A binder for the DUF1508 domain-containing protein of Gammaproteobacteria had to cover a surface of strands and loops where charged and polar side chains, many of them basic, lay among a few nonpolar ones. Covering such a surface displaces water, and any polar group that becomes buried needs a new partner. Every structure and binding effect described here was predicted by computation rather than measured.

Target sequence: MFEIYKDRSGKSRFRLRARNGEIICASQGYVSRSGCMKGIKSLAKNSASKDSFDAKQNRAGKWSFNVRAANNKVIATSQSYADKASMNRGIKSIMTNAPKLKIK

Starting design, a helical minibinder of 82 residues: SEEGMSEEDQANFDFFTSFVGELSPEKRERLRRLFRENPEILDKAREMAIRQGEDGTPEEIIEKANFTPEEREELLRILRAQ

Predicted structure:
Amino acid sequence: MFEIYKDRSGKSRFRLRARNGEIICASQGYVSRSGCMKGIKSLAKNSASKDSFDAKQNRAGKWSFNVRAANNKVIATSQSYADKASMNRGIKSIMTNAPKLKIK
Amino acid sequence: SEEGMSEEDQANFDFFTSFVGELSPEKRERLRRLFRENPEILDKAREMAIRQGEDGTPEEIIEKANFTPEEREELLRILRAQ
């Protein structure tokens, strides 16, 4: 489920929640809700290709990913996962479900 | 450079500082220095910003997040400065 919300600076952001309520990924701030909606559509479009996902490991050894648009800008960034398998399940969940998800 | 942030760290820094709201240039630079000197705190700050919603003040959320007492104190000292 996509959720649109206002961050503390008044910008619009979206986040994607899994069935268990965990946040899978969250966007950067958009100046407007309209821009945020375009960001959601961009995520859904780019999530069709695994090449849009940029996986990495942080200093604590946890895994995360960014989803990038064709112009290489980051659309959304993931939570941190304890292992690569868990991260890959998150990626697959987005690839399968993002085009079908409703905006709350 | 030994004092610069990687492109990824800069993105994480921007994500966190946008989450906590409007910061004076002085506070922003103090946070940047803290994260350069303690990059593991930046990793935790990013995770906090992603997982925490809009409920509560940034200070309240930081107090509940998985920071060590020393990390939490340093972050709050910067955010609460006049």

Each variant was made from the best design so far, called the template. All edits were to the binder, and residues of the target are labelled as such.

Ala11→Phe replaced a small residue in helix 1 that had no consistent contact with the target. With this edit, the binder was predicted to hold the target more firmly. Phe11 lay against target Gln28, Val74 and Thr77, and binder Phe15 gained a contact with target Ala26. The ring probably buried surface that a methyl group could not reach. This variant became the template.

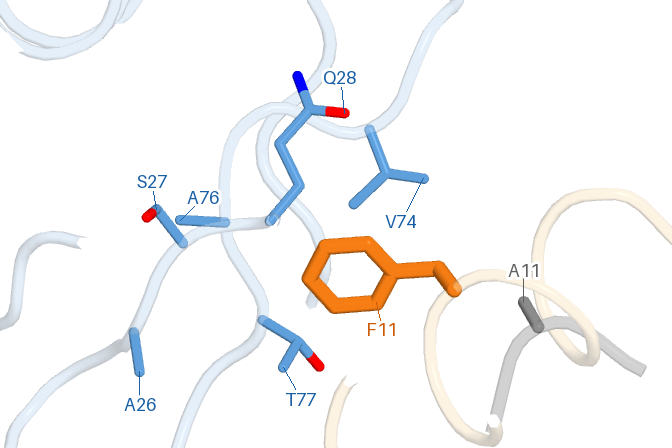
Ala11→Phe, with the old side chain in gray, the new one in orange and target residues, including Gln28, Val74 and Thr77, in blue. Each close-up shows one of several predicted models, with close polar atoms joined by dashes; the text goes by what most predictions agree on, which may be fewer bonds.

Phe19→Tyr added a hydroxyl to a helix 1 residue whose backbone hydrogen-bonded to target Arg8. The edit left the modelled binder about as sticky toward the target as before, and it was not kept. Tyr19 only grazed target Arg8, and the hydroxyl apparently found no useful partner.

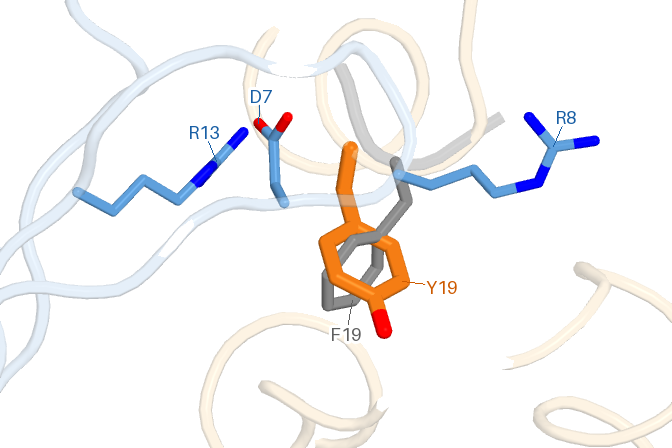
Phe19→Tyr near target Asp7, Arg8 and Arg13, with the old binder laid onto the new pose.

Asp43→Trp and Glu47→Trp replaced acids in helix 3. Asp43 had formed a salt bridge with target Arg59, while Glu47 had paired with target Lys62 and both touched and hydrogen-bonded to target Ser80. The predicted strength of binding persisted, and the template stood. Trp43 rested on target Asn58 and Ser64, and Trp47 on target Ile23 and Gln79. The added packing may have roughly offset the lost polar bonds.

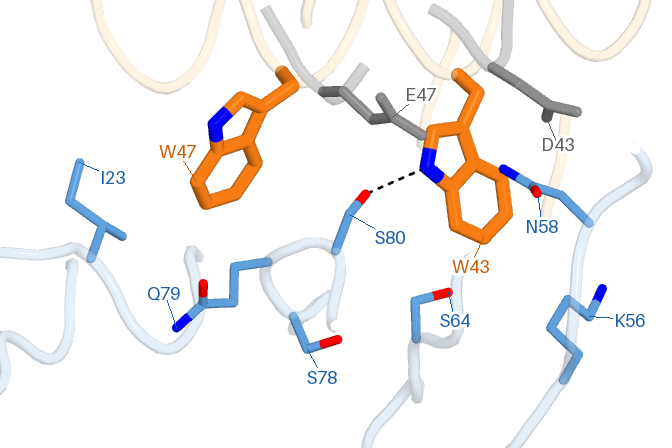
Asp43→Trp and Glu47→Trp with target Ile23, Asn58, Ser64 and Gln79.

Asn12→Pro altered a helix 1 position with no regular target partner. With proline there, the binder was expected to hold the target about as firmly, and the edit was set aside. Pro12 likewise made no lasting contact. Binder Glu8 and Asp43 lost their respective salt bridges to target Lys56 and Arg59, while Asp43 gained a hydrogen bond to target Asn58, suggesting that those bridges were not indispensable.

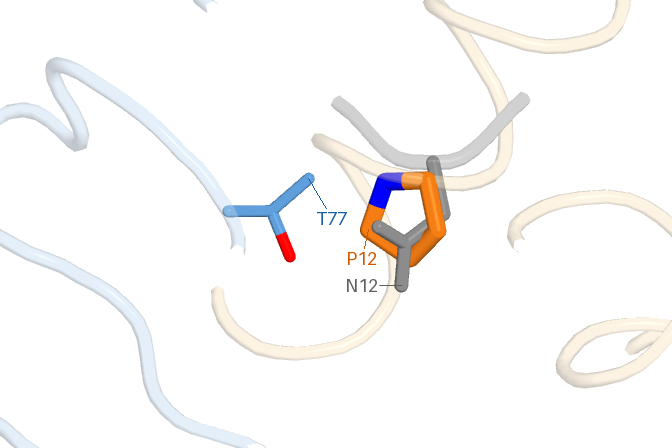
Asn12→Pro with target Thr77.

Glu47→Asn and Ile50→Asn placed amides in helix 3, where Glu47 had engaged target Lys62 and Ser80 and Ile50 had leaned on target Gln79. The pair rendered the binder less sticky in the prediction and was dropped. The variant could not be placed reliably on the target, so its contacts were unknown. Loss of the charge, the nonpolar packing or both could have been responsible.

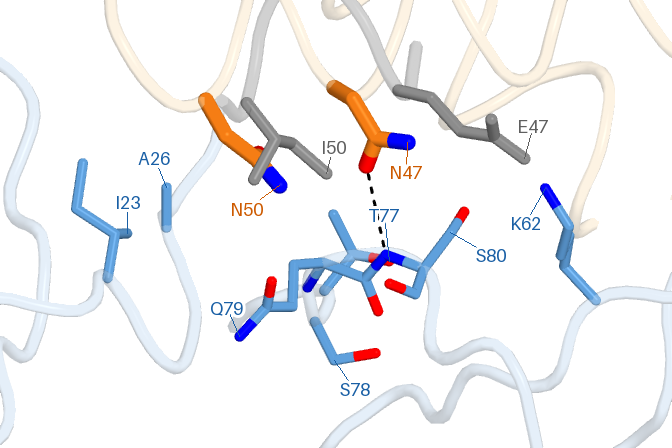
Glu47→Asn and Ile50→Asn with target Lys62, Gln79 and Ser80.

Arg46→Tyr removed a helix 3 side chain that hydrogen-bonded to target Thr77 and Ser80 and to the backbone of target Ser78. The computed strength of binding shrank sharply, and the template kept its arginine. No trustworthy arrangement of the complex emerged. A rigid, neutral ring was presumably a poor substitute for a flexible, positively charged donor among these oxygen atoms.

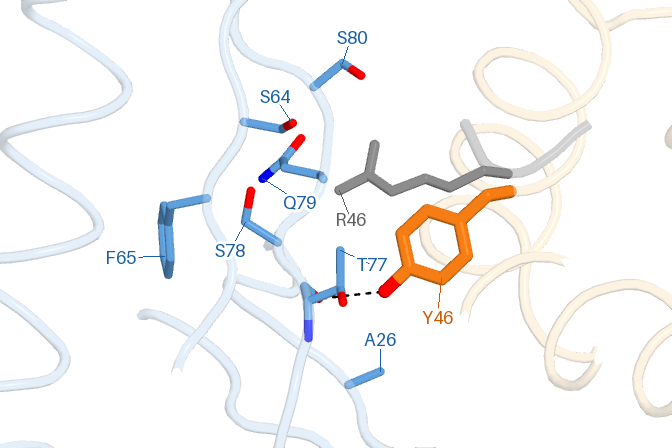
Arg46→Tyr with target Thr77, Ser78 and Ser80.

Phe11→Trp enlarged the ring lying on target Gln28, Val74 and Thr77, and Arg51→Thr shortened a helix 3 residue with no stable target contact in the template. With both edits, the binder was predicted to hold the target about as firmly, and neither was adopted. Trp11 still covered target Val74 and Thr77, while Thr51 merely brushed target Ile23. Position 11 thus seemed to accept another aromatic ring.

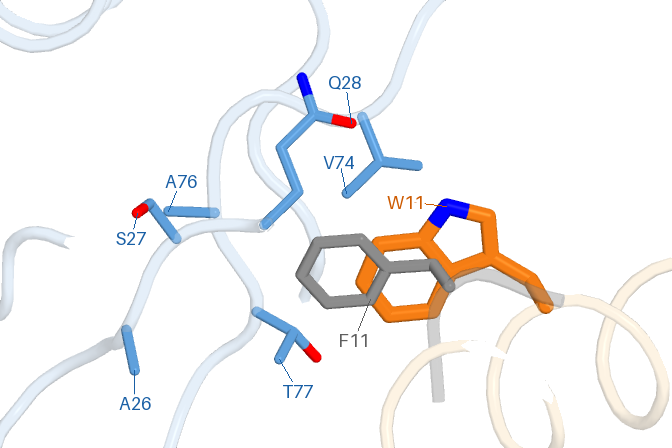
Phe11→Trp with target Gln28, Val74 and Thr77.

Arg46→Gln put a neutral amide in place of the arginine that bonded to target Thr77, Ser78 and Ser80. The edit made the modelled binder far less sticky and was rejected. Its position on the target was too uncertain to assign contacts. Because glutamine can also donate hydrogen bonds, the result suggested that this site needed greater reach, a positive charge or both.

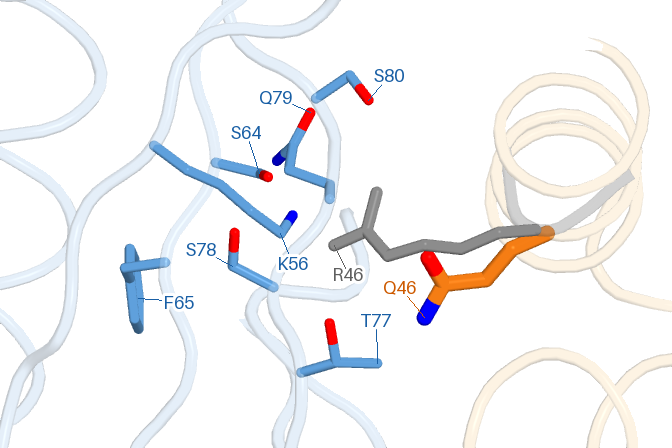
Arg46→Gln near target Thr77, Ser78 and Ser80, with the variant laid onto the earlier design's pose.

Glu8→Lys and Phe11→Ser were combined in helix 1. Glu8 had formed a salt bridge with target Lys56 and a hydrogen bond with target Asn66, and Phe11 had covered target Gln28, Val74 and Thr77. Predicted binding weakened, leaving the template unchanged. Lys8 lay along target Lys56 and bonded to the backbone of target Gln57, while Ser11 scarcely reached target Gln28 and Val74. Losing the ring was a plausible cause, although the charge reversal may also have contributed.

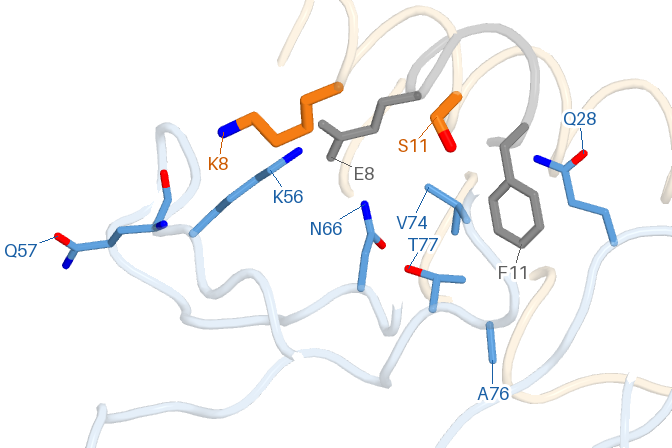
Glu8→Lys and Phe11→Ser with target Gln28, Lys56, Gln57 and Val74.

Asp43→Tyr replaced the helix 3 acid that paired with target Arg59. With tyrosine, the binder was expected to hold the target less firmly, so aspartate stayed. Tyr43 rested on target Asn58, but contacts were lost along the helix: binder Pro39 with target Arg59, binder Arg46 with target Ser80, and binder Glu47 with target Lys62. Since earlier variants had tolerated losing the Asp43 salt bridge, this wider disturbance was the likelier explanation.

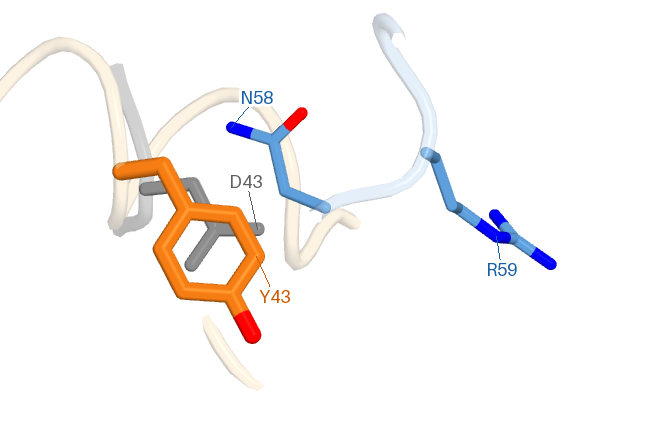
Asp43→Tyr with target Asn58 and Arg59.

Ser18→Asn enlarged a helix 1 residue that lightly touched target Asp7, Arg8, Ser9 and Arg13. The edit rendered the binder less sticky by computation and was discarded. No dependable model of the complex was obtained, but there may have been too little room for the amide beside the target loop.

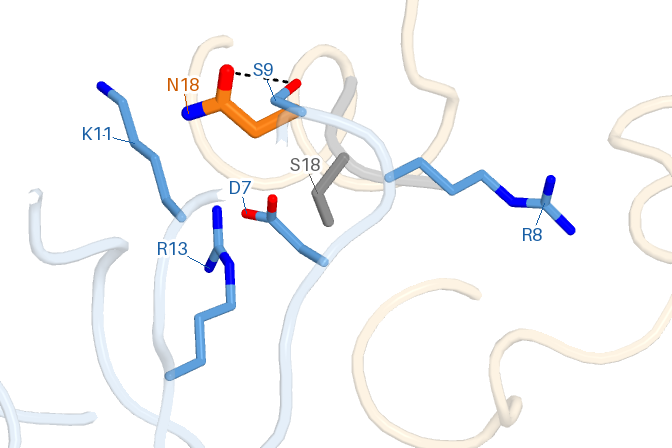
Ser18→Asn with target Asp7, Arg8, Ser9 and Arg13.

Ser1→Asp, at the amino terminus, accompanied Phe11→Leu and Asn12→Leu in helix 1. Of the old residues, only Phe11 had steady partners, namely target Gln28, Val74 and Thr77. The predicted strength of binding fell, and the template was retained. The binding geometry was unresolved. Leucine may have covered the patch less well than a flat ring, though its effect could not be separated from the other edits.

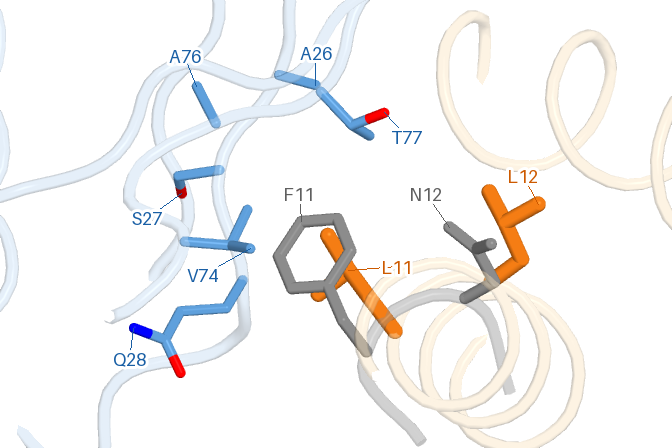
Phe11→Leu and Asn12→Leu with target Gln28, Val74 and Thr77.

Glu7→Pro and Asn12→Phe changed helix 1 residues that had no persistent target contacts. With these edits, the binder was predicted to hold the target far less firmly, and both were abandoned. No reliable contacts were available to explain the loss. Proline, which lacks a backbone amide hydrogen, or the bulky new ring might have disturbed the helix or its placement.

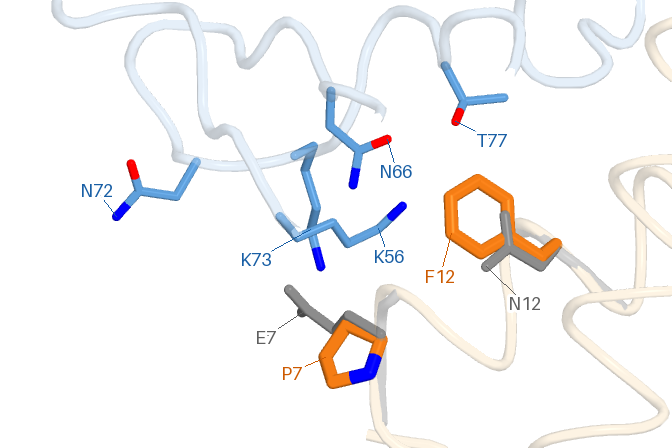
Glu7→Pro and Asn12→Phe near target Lys56, Asn66 and Lys73, with the variant laid onto the earlier design's pose.

Glu7→Gln neutralized a helix 1 residue without a steady partner, and Ser18→Gly removed the side chain that skimmed target Asp7, Arg8, Ser9 and Arg13. Together they made the modelled binder stickier, and both entered the template. Gln7 hydrogen-bonded to target Arg68, and the backbone of Gly18 bonded to that of target Arg8. Glycine may have allowed a closer approach to the loop, consistent with the asparagine result, but either edit could have supplied the gain.

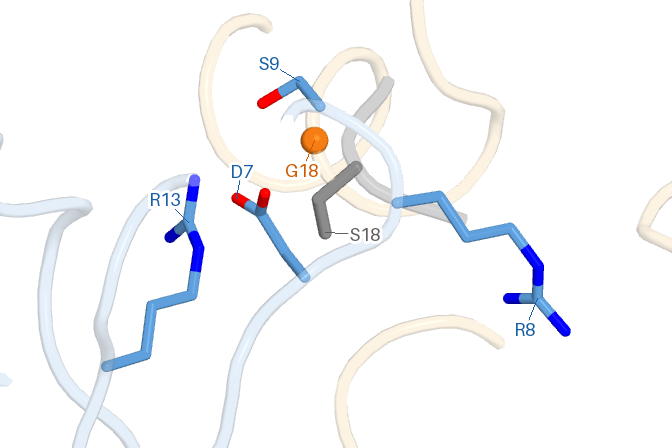
Ser18→Gly with target Asp7, Arg8, Ser9 and Arg13.

Arg46→Lys and Glu47→Asp changed neighbouring helix 3 residues while preserving their charges. Arg46 had bonded to target Thr77, Ser78 and Ser80, and Glu47 to target Lys62 and Ser80. The predicted strength of binding grew greatly, and this variant became the template. Lys46 kept the hydrogen bonds to target Thr77 and the Ser78 backbone and also lay against Thr77. Asp47 touched target Ser80 and bonded to its backbone. Elsewhere, binder Asp9 gained a salt bridge with target Arg59, and binder Asp43 bonded to that arginine's backbone. The smaller side chains perhaps let the helix seat more snugly, although neither was tested alone.

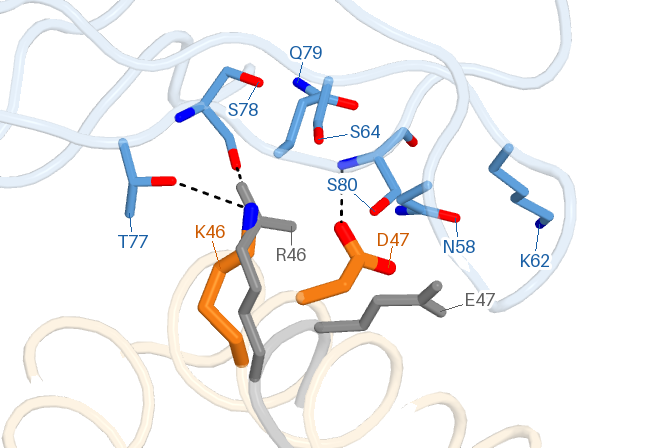
Arg46→Lys and Glu47→Asp with target Lys62, Thr77, Ser78 and Ser80.

Glu26→Ser, Gln52→His and Ile61→Val fell in helices 2, 3 and 4, respectively. Ile61 had grazed target Arg8, and the others had no regular partners. With these edits, the binder was expected to hold the target more firmly, and all were carried forward. None of the new residues contacted the target consistently, so the cause was unclear and possibly indirect. Binder Gln7 gained a hydrogen bond to the backbone of target Val74, binder Ile50 met target Ala26, and the backbone of binder Gly53 bonded to target Arg8.

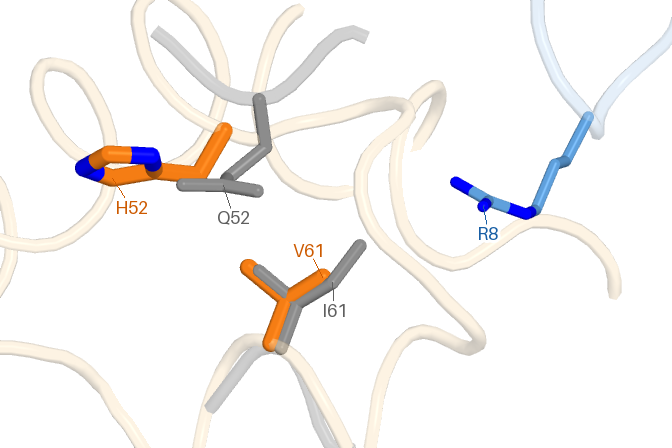
Gln52→His and Ile61→Val with target Arg8.

Gln7→Glu, Phe11→Lys and Lys46→Arg were made together. Gln7 had bonded to target Arg68 and Val74, and Lys46 to target Thr77 and Ser78, while Phe11 by now spanned target Ser27, Gln28 and Val74 through Thr77. The combination rendered the binder far less sticky in the prediction and was not kept. Glu7 hardly reached target Arg68, Lys11 lay only on target Val74, and Arg46 bonded to target Ser78 and Ser80 but not Thr77. A charge on the patch formerly covered by the ring was probably costly, although each edit gave up contacts.

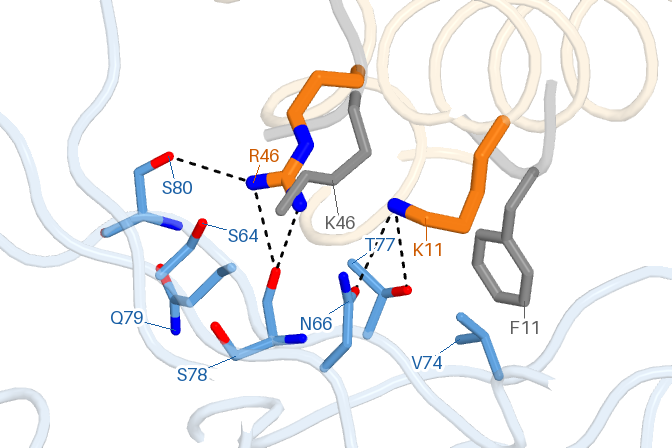
Phe11→Lys and Lys46→Arg with target Val74, Thr77, Ser78 and Ser80.

Phe11→Leu replaced the same broadly contacting ring, and Glu54→Ile removed a loop acid that formed a salt bridge with target Arg15. The computed strength of binding declined, and the template stood. Leu11 retained only target Val74, and binder Gln7 lost its hydrogen bonds to the target. Ile54 settled against target Tyr5, Asp7 and Arg8, with a backbone hydrogen bond to Arg8. These gains apparently did not make up for the reduced coverage and lost polar bonds.

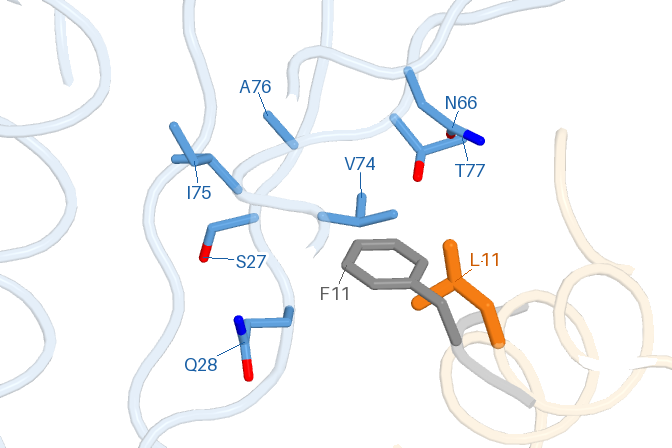
Phe11→Leu with target Ser27, Gln28, Val74 and Thr77.

The best design overall carried Glu7→Gln, Ala11→Phe, Ser18→Gly, Glu26→Ser, Arg46→Lys, Glu47→Asp, Gln52→His and Ile61→Val. It was predicted to bind far better than the starting design, and its interface was modelled with confidence.

Final sequence: SEEGMSQEDQFNFDFFTGFVGELSPSKRERLRRLFRENPEILDKAKDMAIRHGEDGTPEEVIEKANFTPEEREELLRILRAQ

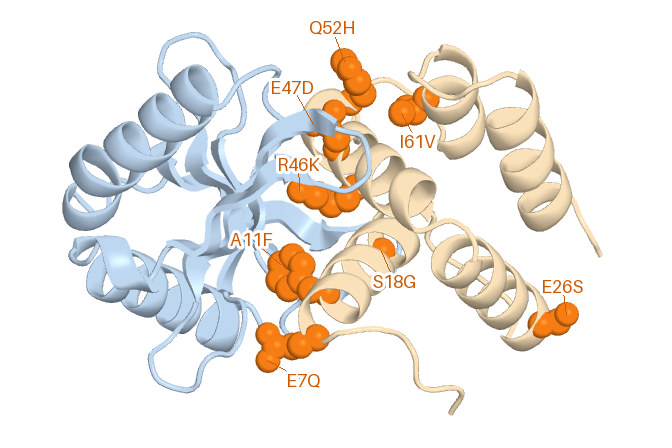
The whole final complex, with the target in pale blue, the binder in pale orange and side chains that differ from the start as orange spheres.

The predictions favored an interface carried by binder helices 1 and 3. In helix 1, they favored an aromatic ring at position 11 over target Val74 and Thr77. Phenylalanine helped on its own and tryptophan appeared tolerated, whereas variants with serine, leucine or lysine, always alongside other edits, fared worse. The best design also had glycine at position 18, against the backbone of target Arg8, and glutamine at position 7, facing target Arg68.

In helix 3, the predictions favored a long, positively charged donor at position 46 for target Thr77 and Ser78, with the best result from Lys46 paired with Asp47. Binder Asp43 remained beside target Arg59, and nonpolar Ile50 over target Ile23, Ala26, Thr77 and Gln79. The predictions argued against tyrosine or glutamine at position 46, asparagine at 18 and tyrosine at 43, as well as paired asparagines at 47 and 50 and Pro7 combined with Phe12. Added aromatic bulk brought a predicted gain only at position 11, and elsewhere the favored designs mostly met the target's polar groups with compact side chains and backbone hydrogen bonds.